# An antibody Fv against a cyanobacterial antitoxin-domain protein

The starting design was an antibody Fv directed at an antitoxin Xre/MbcA/ParS-like toxin-binding domain-containing protein from Cyanobacteriota. All structures and outcomes described here were computed for the binding interface, not measured.

Target: MVLLKAVRRAGEELGLKPQEIDQAIGKRARYSSSERLPKGNNRNFVRQMKVQIQSSMDPHTQQMMIASVLRLHRSLSALVGGDITLMRHWMATANRHTGGVPREQLQDPGQLVKLVQYLDAMRGRP

Starting design: VH: QVQLKESGPGLVAPSQSLSITCTVSGFSLTRYYVHWVRQPPGKGLEWLGVIDTDGDTAYNSALMSRLSINRDNSKSQVFLKLNSLQTDDTAIYYCARDGEGFPFAFKYWGQGTLVTVSA VL: DIQMTQSPASLSASVGETVTITCRASENINRILAWYQHKQGKSPQLLVYNADFLEEGVPSRFSGSGSGTQFSLKINSLQPEDFGSYYCQHFGNSSFTFGGGTKLEIK

Predicted structure:
Amino acid sequence: MVLLKAVRRAGEELGLKPQEIDQAIGKRARYSSSERLPKGNNRNFVRQMKVQIQSSMDPHTQQMMIASVLRLHRSLSALVGGDITLMRHWMATANRHTGGVPREQLQDPGQLVKLVQYLDAMRGRP
Amino acid sequence: QVQLKESGPGLVAPSQSLSITCTVSGFSLTRYYVHWVRQPPGKGLEWLGVIDTDGDTAYNSALMSRLSINRDNSKSQVFLKLNSLQTDDTAIYYCARDGEGFPFAFKYWGQGTLVTVSA
Amino acid sequence: DIQMTQSPASLSASVGETVTITCRASENINRILAWYQHKQGKSPQLLVYNADFLEEGVPSRFSGSGSGTQFSLKINSLQPEDFGSYYCQHFGNSSFTFGGGTKLEIK
């Protein structure tokens, strides 16, 4: 798929690990378990719930996430002239204007939109 | 409040090594880059190097054979080491953090520590 | 490596005058340029980032402009507290470069 290859390359240039970009676009189920629940609940149920949550990304949300990551990459690249080091720097550091660390915010659809809006506003300056 | 403070030896002999500690507060070293900058007497500012949020470093090419930057996240400290000191390494040494948002610029600076390299 | 050429190296002006300091990059750096004030005995202070964004708390008589390879810092209506040294700075392209500085002396 051309879009999937493009978004994975964009993620690499933004400094995301392969698993980080795949998680953001819903291509990789996240599996985790607690081997030592102190009390109460069925550990297998907790594991199944975590896998089900990870694998349930809505297809429209997935398409929006892919398009938004590609737009983020284009907007950031335009601001820094394609300098991958500067792109990774911006992604990795906390930003009070966006309310967090962009590399972490990218995982959430609402936060990712804020990142794109912020970058587009910066590009609109004289 | 964001603060950085350098602690260094003051006076060091030529050929020895310089070690300076930058102690930070008000932010995590895993969320911001920290840079080192120096100013020799009567001269301009000179960037030395940086440590990123993953602990990877980059150095001024003129100094990279003698320079190393390390950190200890649990102590909120960044360390500068400069080997094979010469008298022209005499300078005020600063650590600095970049700003929030889009600026690639040093918003927060330490007070600086003077290091004199003299026989 | 990117070379940053700052001019003038020193400047003398009276209170109330307007001065302009320039910085030229040896290649296109887009808008990735900052300006600092450095007074004797103090740490450097950020004035302008991303070419023309004024840092919070910096008086509005300071302004930055430019993009690409040519940049300026303008100080309107000089005040006694504006004396000191001024530096431009770029970060990127595997190097980090300050300009050579401008010493501003108030008459």

Numbering runs sequentially along each chain. Binder residues are labelled heavy or light, and all others belong to the target.

The Fv lay across target helices and their adjoining loops. In CDR-H3, heavy Phe102 packed against Leu79 and Met122, and heavy Phe104 against Val80, Leu86 and His89. Heavy Tyr33, heavy Asp98 and light Phe91 also met His89. Salt bridges joined the heavy chain to Arg96, Arg103 and Glu104, and the light chain to Arg125.

## The light-chain flank and the surface around His89

Binding with light N30D and light D52Y was predicted to worsen sharply, and no reliable pose emerged. Light Asn30 had only grazed Leu79, Val80 and Gly81, while light Asp52 had formed a salt bridge with Arg125. Placing a charge near nonpolar residues or removing that bridge could each have been responsible.

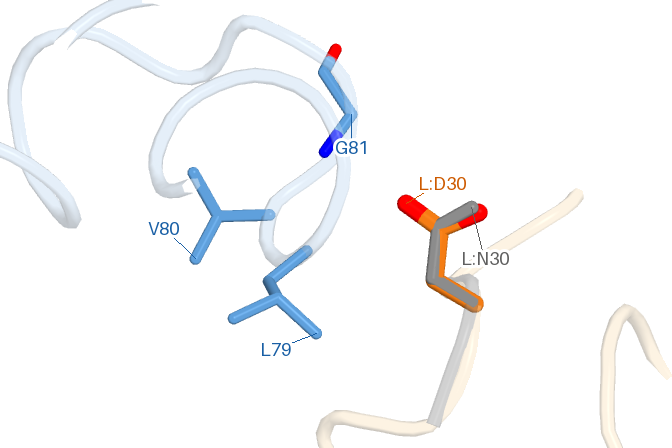
Light N30D overlaid on the earlier pose near Leu79, Val80 and Gly81, with the old side chain gray, the new one orange and target residues blue. Throughout, dashed lines are the polar contacts of just the one model drawn; some don't hold up in repeat predictions, and the text doesn't count them.

The next step paired heavy Y32F with light G92A, which greatly hurt predicted binding and left the pose uncertain. Heavy Tyr32 had rested on Ala94, and light Gly92 had skimmed Asp83 and Leu86. Even a methyl group might crowd CDR-L3, although the substitutions were not separated.

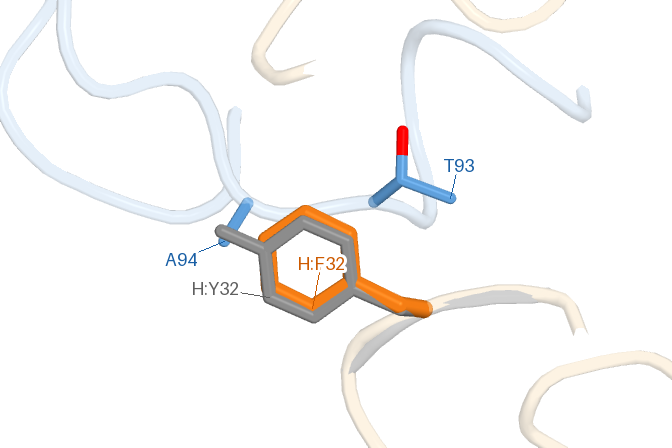
Heavy Y32F overlaid on the earlier pose beside Thr93 and Ala94.

The variant with light I32Q and light G92V was expected to bind far more weakly than the running best, and could not be placed with confidence. Glutamine brought a polar amide to where light Ile32 had packed against Leu86, while valine added bulk at the former glycine. Either could have disturbed this flank.

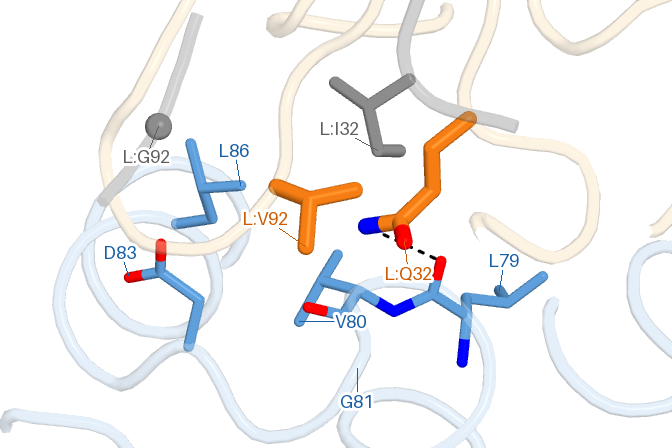
Light I32Q and G92V with Leu79, Val80, Gly81, Asp83 and Leu86.

Modelled binding with heavy D98H and heavy F102L fell steeply, with no dependable pose. Heavy Asp98 had hydrogen-bonded to His89, and heavy Phe102 had covered Leu79 and Met122. Histidine may have been a poorer partner, or leucine too small a filler.

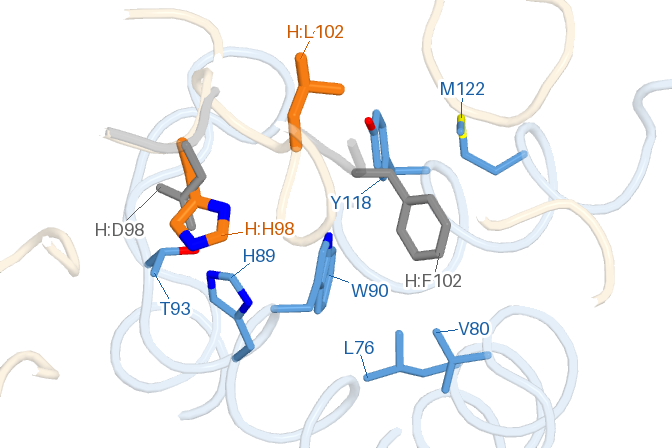
Heavy F102L and D98H overlaid on the earlier pose among Leu76, Val80, His89, Trp90 and Met122.

Heavy Y33R, tested alone, severely harmed predicted binding and yielded no trustworthy pose. The tyrosine had lain against His89 and Thr93, a surface that presumably suited a flat ring better than a long, charged side chain. The starting design remained the running best.

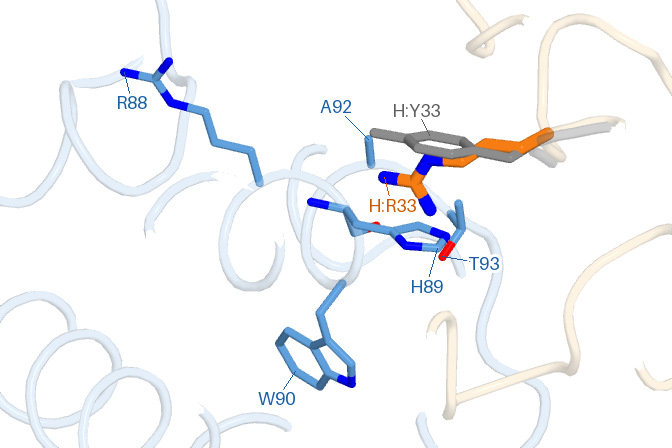
Heavy Y33R overlaid on the earlier pose near Arg88, His89 and Thr93.

## CDR-H1 and the light-chain loops

The variant combining heavy Y32F and light F96W was expected to bind more strongly, and became the running best. Heavy Phe32 kept the contact with Ala94, while light Trp96 reached Thr85, where the smaller phenylalanine had made no steady contact. That added packing plausibly helped, despite the loss of the heavy Glu100 salt bridge to Arg96 and the light Arg31 hydrogen bond to the Pro126 backbone. Since heavy Y32F was tolerated here, light G92A became the likelier cause of the earlier decline.

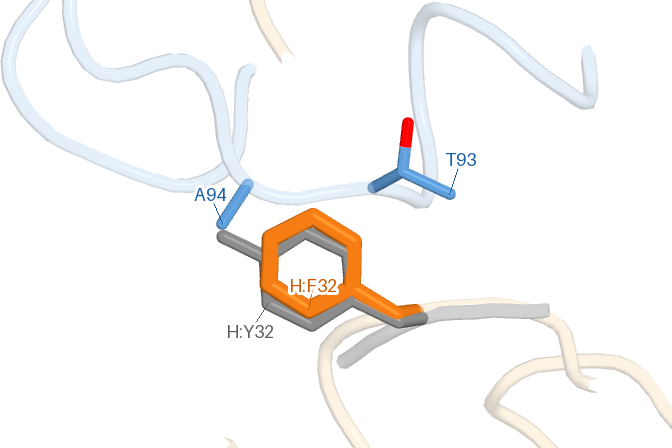
Heavy Y32F beside Thr93 and Ala94.

Binding with heavy Y33R on this new background was predicted to worsen drastically. Replacing the ring that lay against His89 and Thr93 again left the pose unresolved.

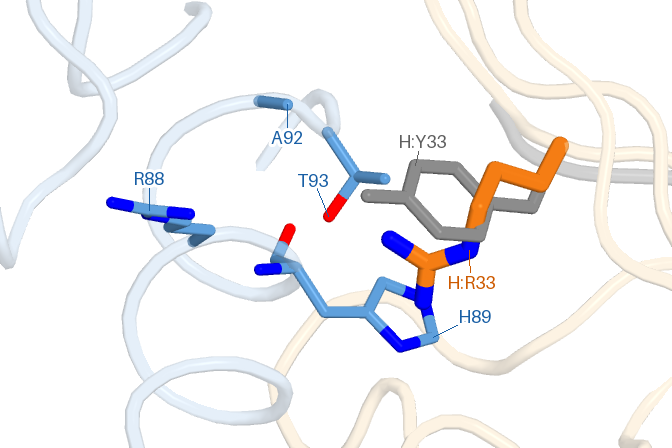
Heavy Y33R overlaid on the earlier pose beside Arg88, His89, Ala92 and Thr93.

Heavy Y33K likewise did great harm to computed binding and gave no credible pose. Like arginine, lysine exchanged an aromatic face for a flexible cation, possibly unwelcome near Arg88. These steps could not distinguish lost packing from added charge.

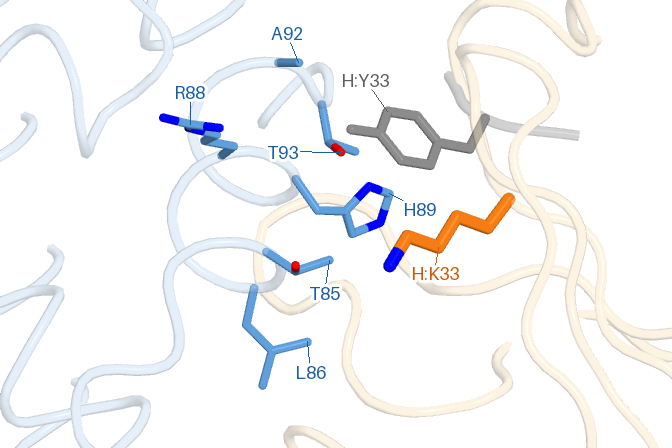
Heavy Y33K with Thr85, Arg88, His89 and Thr93.

The light I32F variant was expected to bind far more strongly than the running best, and replaced it. Phenylalanine met Val80 and Leu86, as isoleucine had in the preceding design, but probably covered this hydrophobic patch more fully. Elsewhere, heavy Thr53 gained packing against Ala92, heavy Asp54 a salt bridge with Lys17, and heavy Glu100 a hydrogen bond to the Arg96 backbone. Heavy Gly101 lost its backbone bonds to Trp90 and Asn95, and light Phe53 its packing against Arg125, suggesting that the whole Fv had resettled.

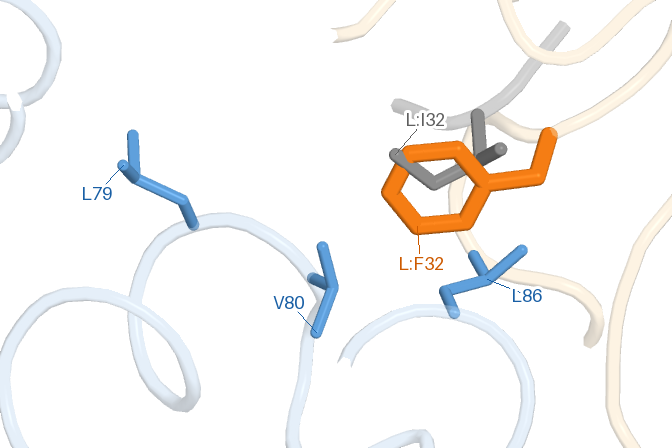
Light I32F with Leu79, Val80 and Leu86.

## CDR-H3 and its neighbours

Predicted binding with heavy P103E improved, and the substitution was carried forward. The proline had made no lasting contact, whereas glutamate formed a salt bridge with Arg96, apparently supplying the charge partner that this arginine had lost. Light Phe91 also gained packing against His89.

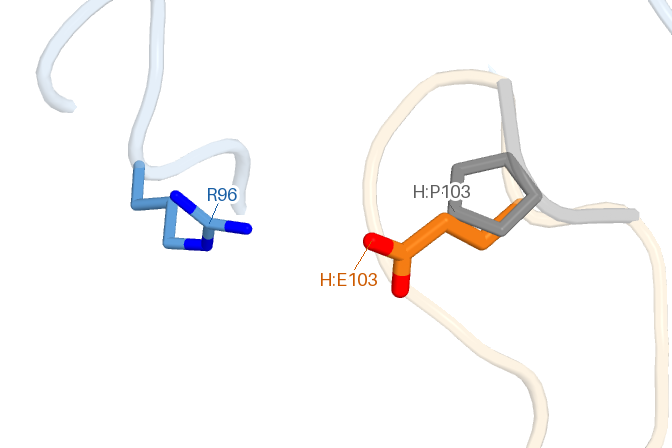
Heavy P103E with Arg96.

Heavy F32Y and heavy A105G together left modelled binding about the same and were not kept. Either ring at heavy position 32 packed against Ala94, and neither residue at heavy position 105 steadily touched the target. New contacts from heavy Gly99 to His89 and heavy Glu100 to Ala94 may have offset the lost heavy Asp98 hydrogen bond and light Phe91 packing.

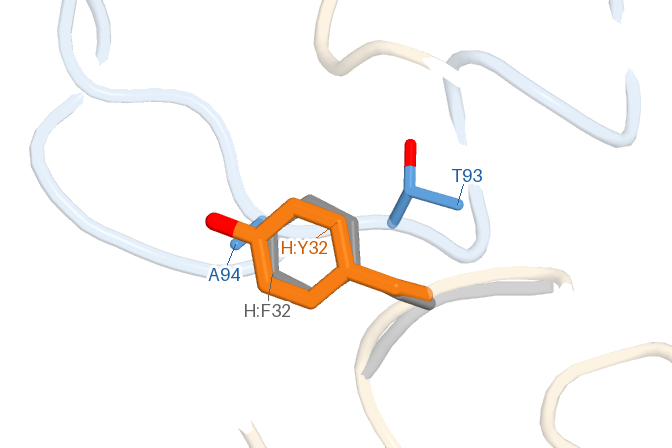
Heavy F32Y beside Thr93 and Ala94.

The variant with heavy Y33F and heavy F102R was expected to bind far more weakly than the running best, and had no convincing pose. Heavy Phe102 had by then occupied a hydrophobic pocket of Leu76, Leu79, Val80, Trp90, Leu119 and Met122, where burying a charge would probably be costly. Removing the heavy Tyr33 hydroxyl, next to His89 and Thr93, may also have contributed.

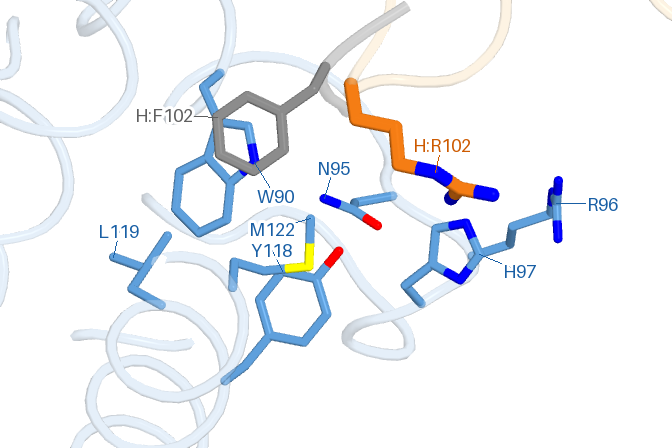
Heavy F102R overlaid on the earlier pose among Trp90, Arg96, Tyr118, Leu119 and Met122.

Computed binding with heavy G101S held roughly level, and glycine was retained. Serine hydrogen-bonded to Trp90, Asn95 and Tyr118, where glycine had made only glancing contact, but heavy Arg31 lost its salt bridge with Glu104. That loss, or the cost of stripping water from the hydroxyl, may have cancelled the gain.

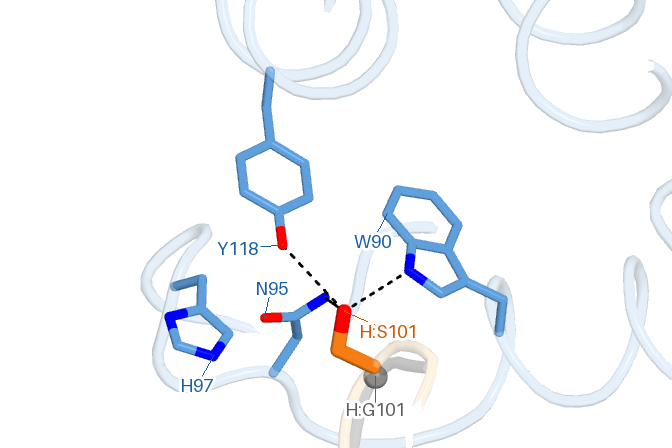
Heavy G101S with Trp90, Asn95, His97 and Tyr118.

## The light chain around Thr85 and Leu86

Light F32L with light W96A badly hurt predicted binding. Leucine kept Leu86 but lost Val80, and alanine no longer reached Thr85. Light Asn93 gained a backbone hydrogen bond to Thr85, but light Ser94 lost its bond to that residue and heavy Thr53 left Ala92. Shrinking both rings presumably left this flank underpacked, though their shares were not resolved.

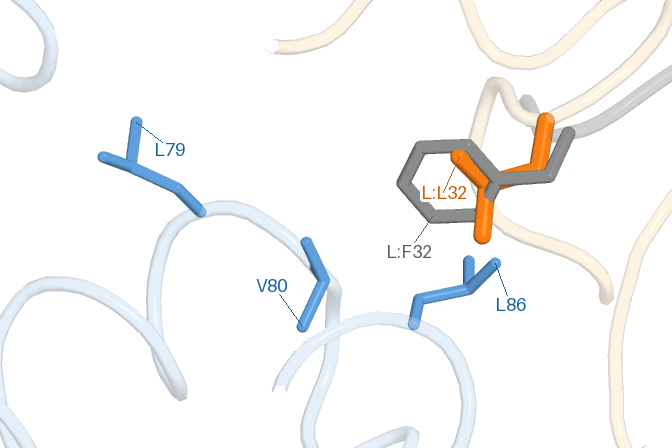
Light F32L with Leu79, Val80 and Leu86.

The light F91V variant was expected to bind on par with the running best, and was not adopted. Phenylalanine had packed against Leu86 and His89, whereas valine merely brushed Leu86. The lost contacts did not explain the unchanged outcome, unless neighbouring rings already covered that surface adequately.

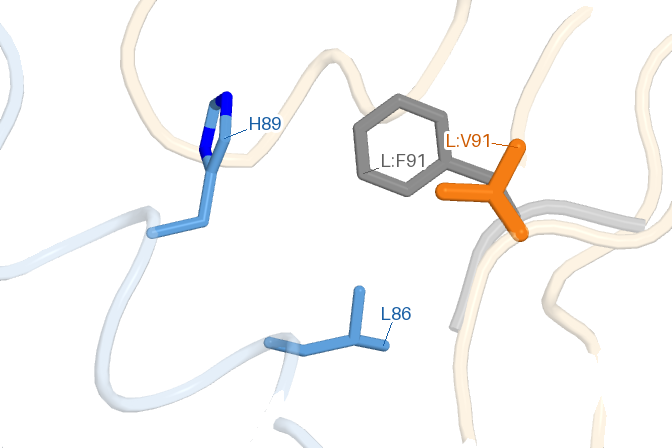
Light F91V with Leu86 and His89.

## What the target asks of a binder

The best design carried heavy Y32F, heavy P103E, light I32F and light F96W. Its interface was modelled with confidence, and its predicted binding was far better than at the start.

Final design: VH: QVQLKESGPGLVAPSQSLSITCTVSGFSLTRFYVHWVRQPPGKGLEWLGVIDTDGDTAYNSALMSRLSINRDNSKSQVFLKLNSLQTDDTAIYYCARDGEGFEFAFKYWGQGTLVTVSA VL: DIQMTQSPASLSASVGETVTITCRASENINRFLAWYQHKQGKSPQLLVYNADFLEEGVPSRFSGSGSGTQFSLKINSLQPEDFGSYYCQHFGNSSWTFGGGTKLEIK

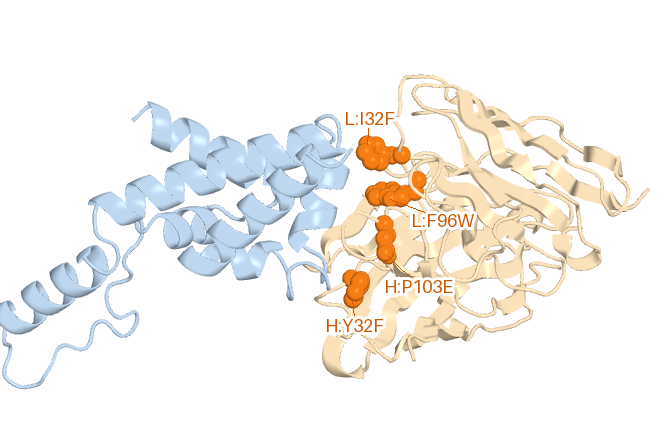
The final complex, with the target pale blue, the binder pale orange and side chains differing from the start as orange spheres.

The predictions favored an aromatic core with complementary charges around it. The clearest gains came from phenylalanine at light position 32, against Val80 and Leu86, and glutamate at heavy position 103, opposite Arg96. Heavy Phe102 in the hydrophobic pocket, heavy Tyr33 against His89 and Thr93, and light Trp96 against Thr85 also appeared important, though only heavy position 33 among these was varied alone. Heavy Phe104, and the salt bridges from heavy Arg31 and Asp54, supported the modelled interface but were never substituted.

The predictions argued against positive charge at heavy position 33. From paired substitutions they also cautioned against replacing heavy Phe102 or Asp98, enlarging light Gly92, making light position 32 smaller or polar, and combining light N30D with D52Y. Heavy positions 32, 101 and 105 and light position 91 tolerated the changes tried, and extra hydrogen bonds did not by themselves ensure stronger predicted binding.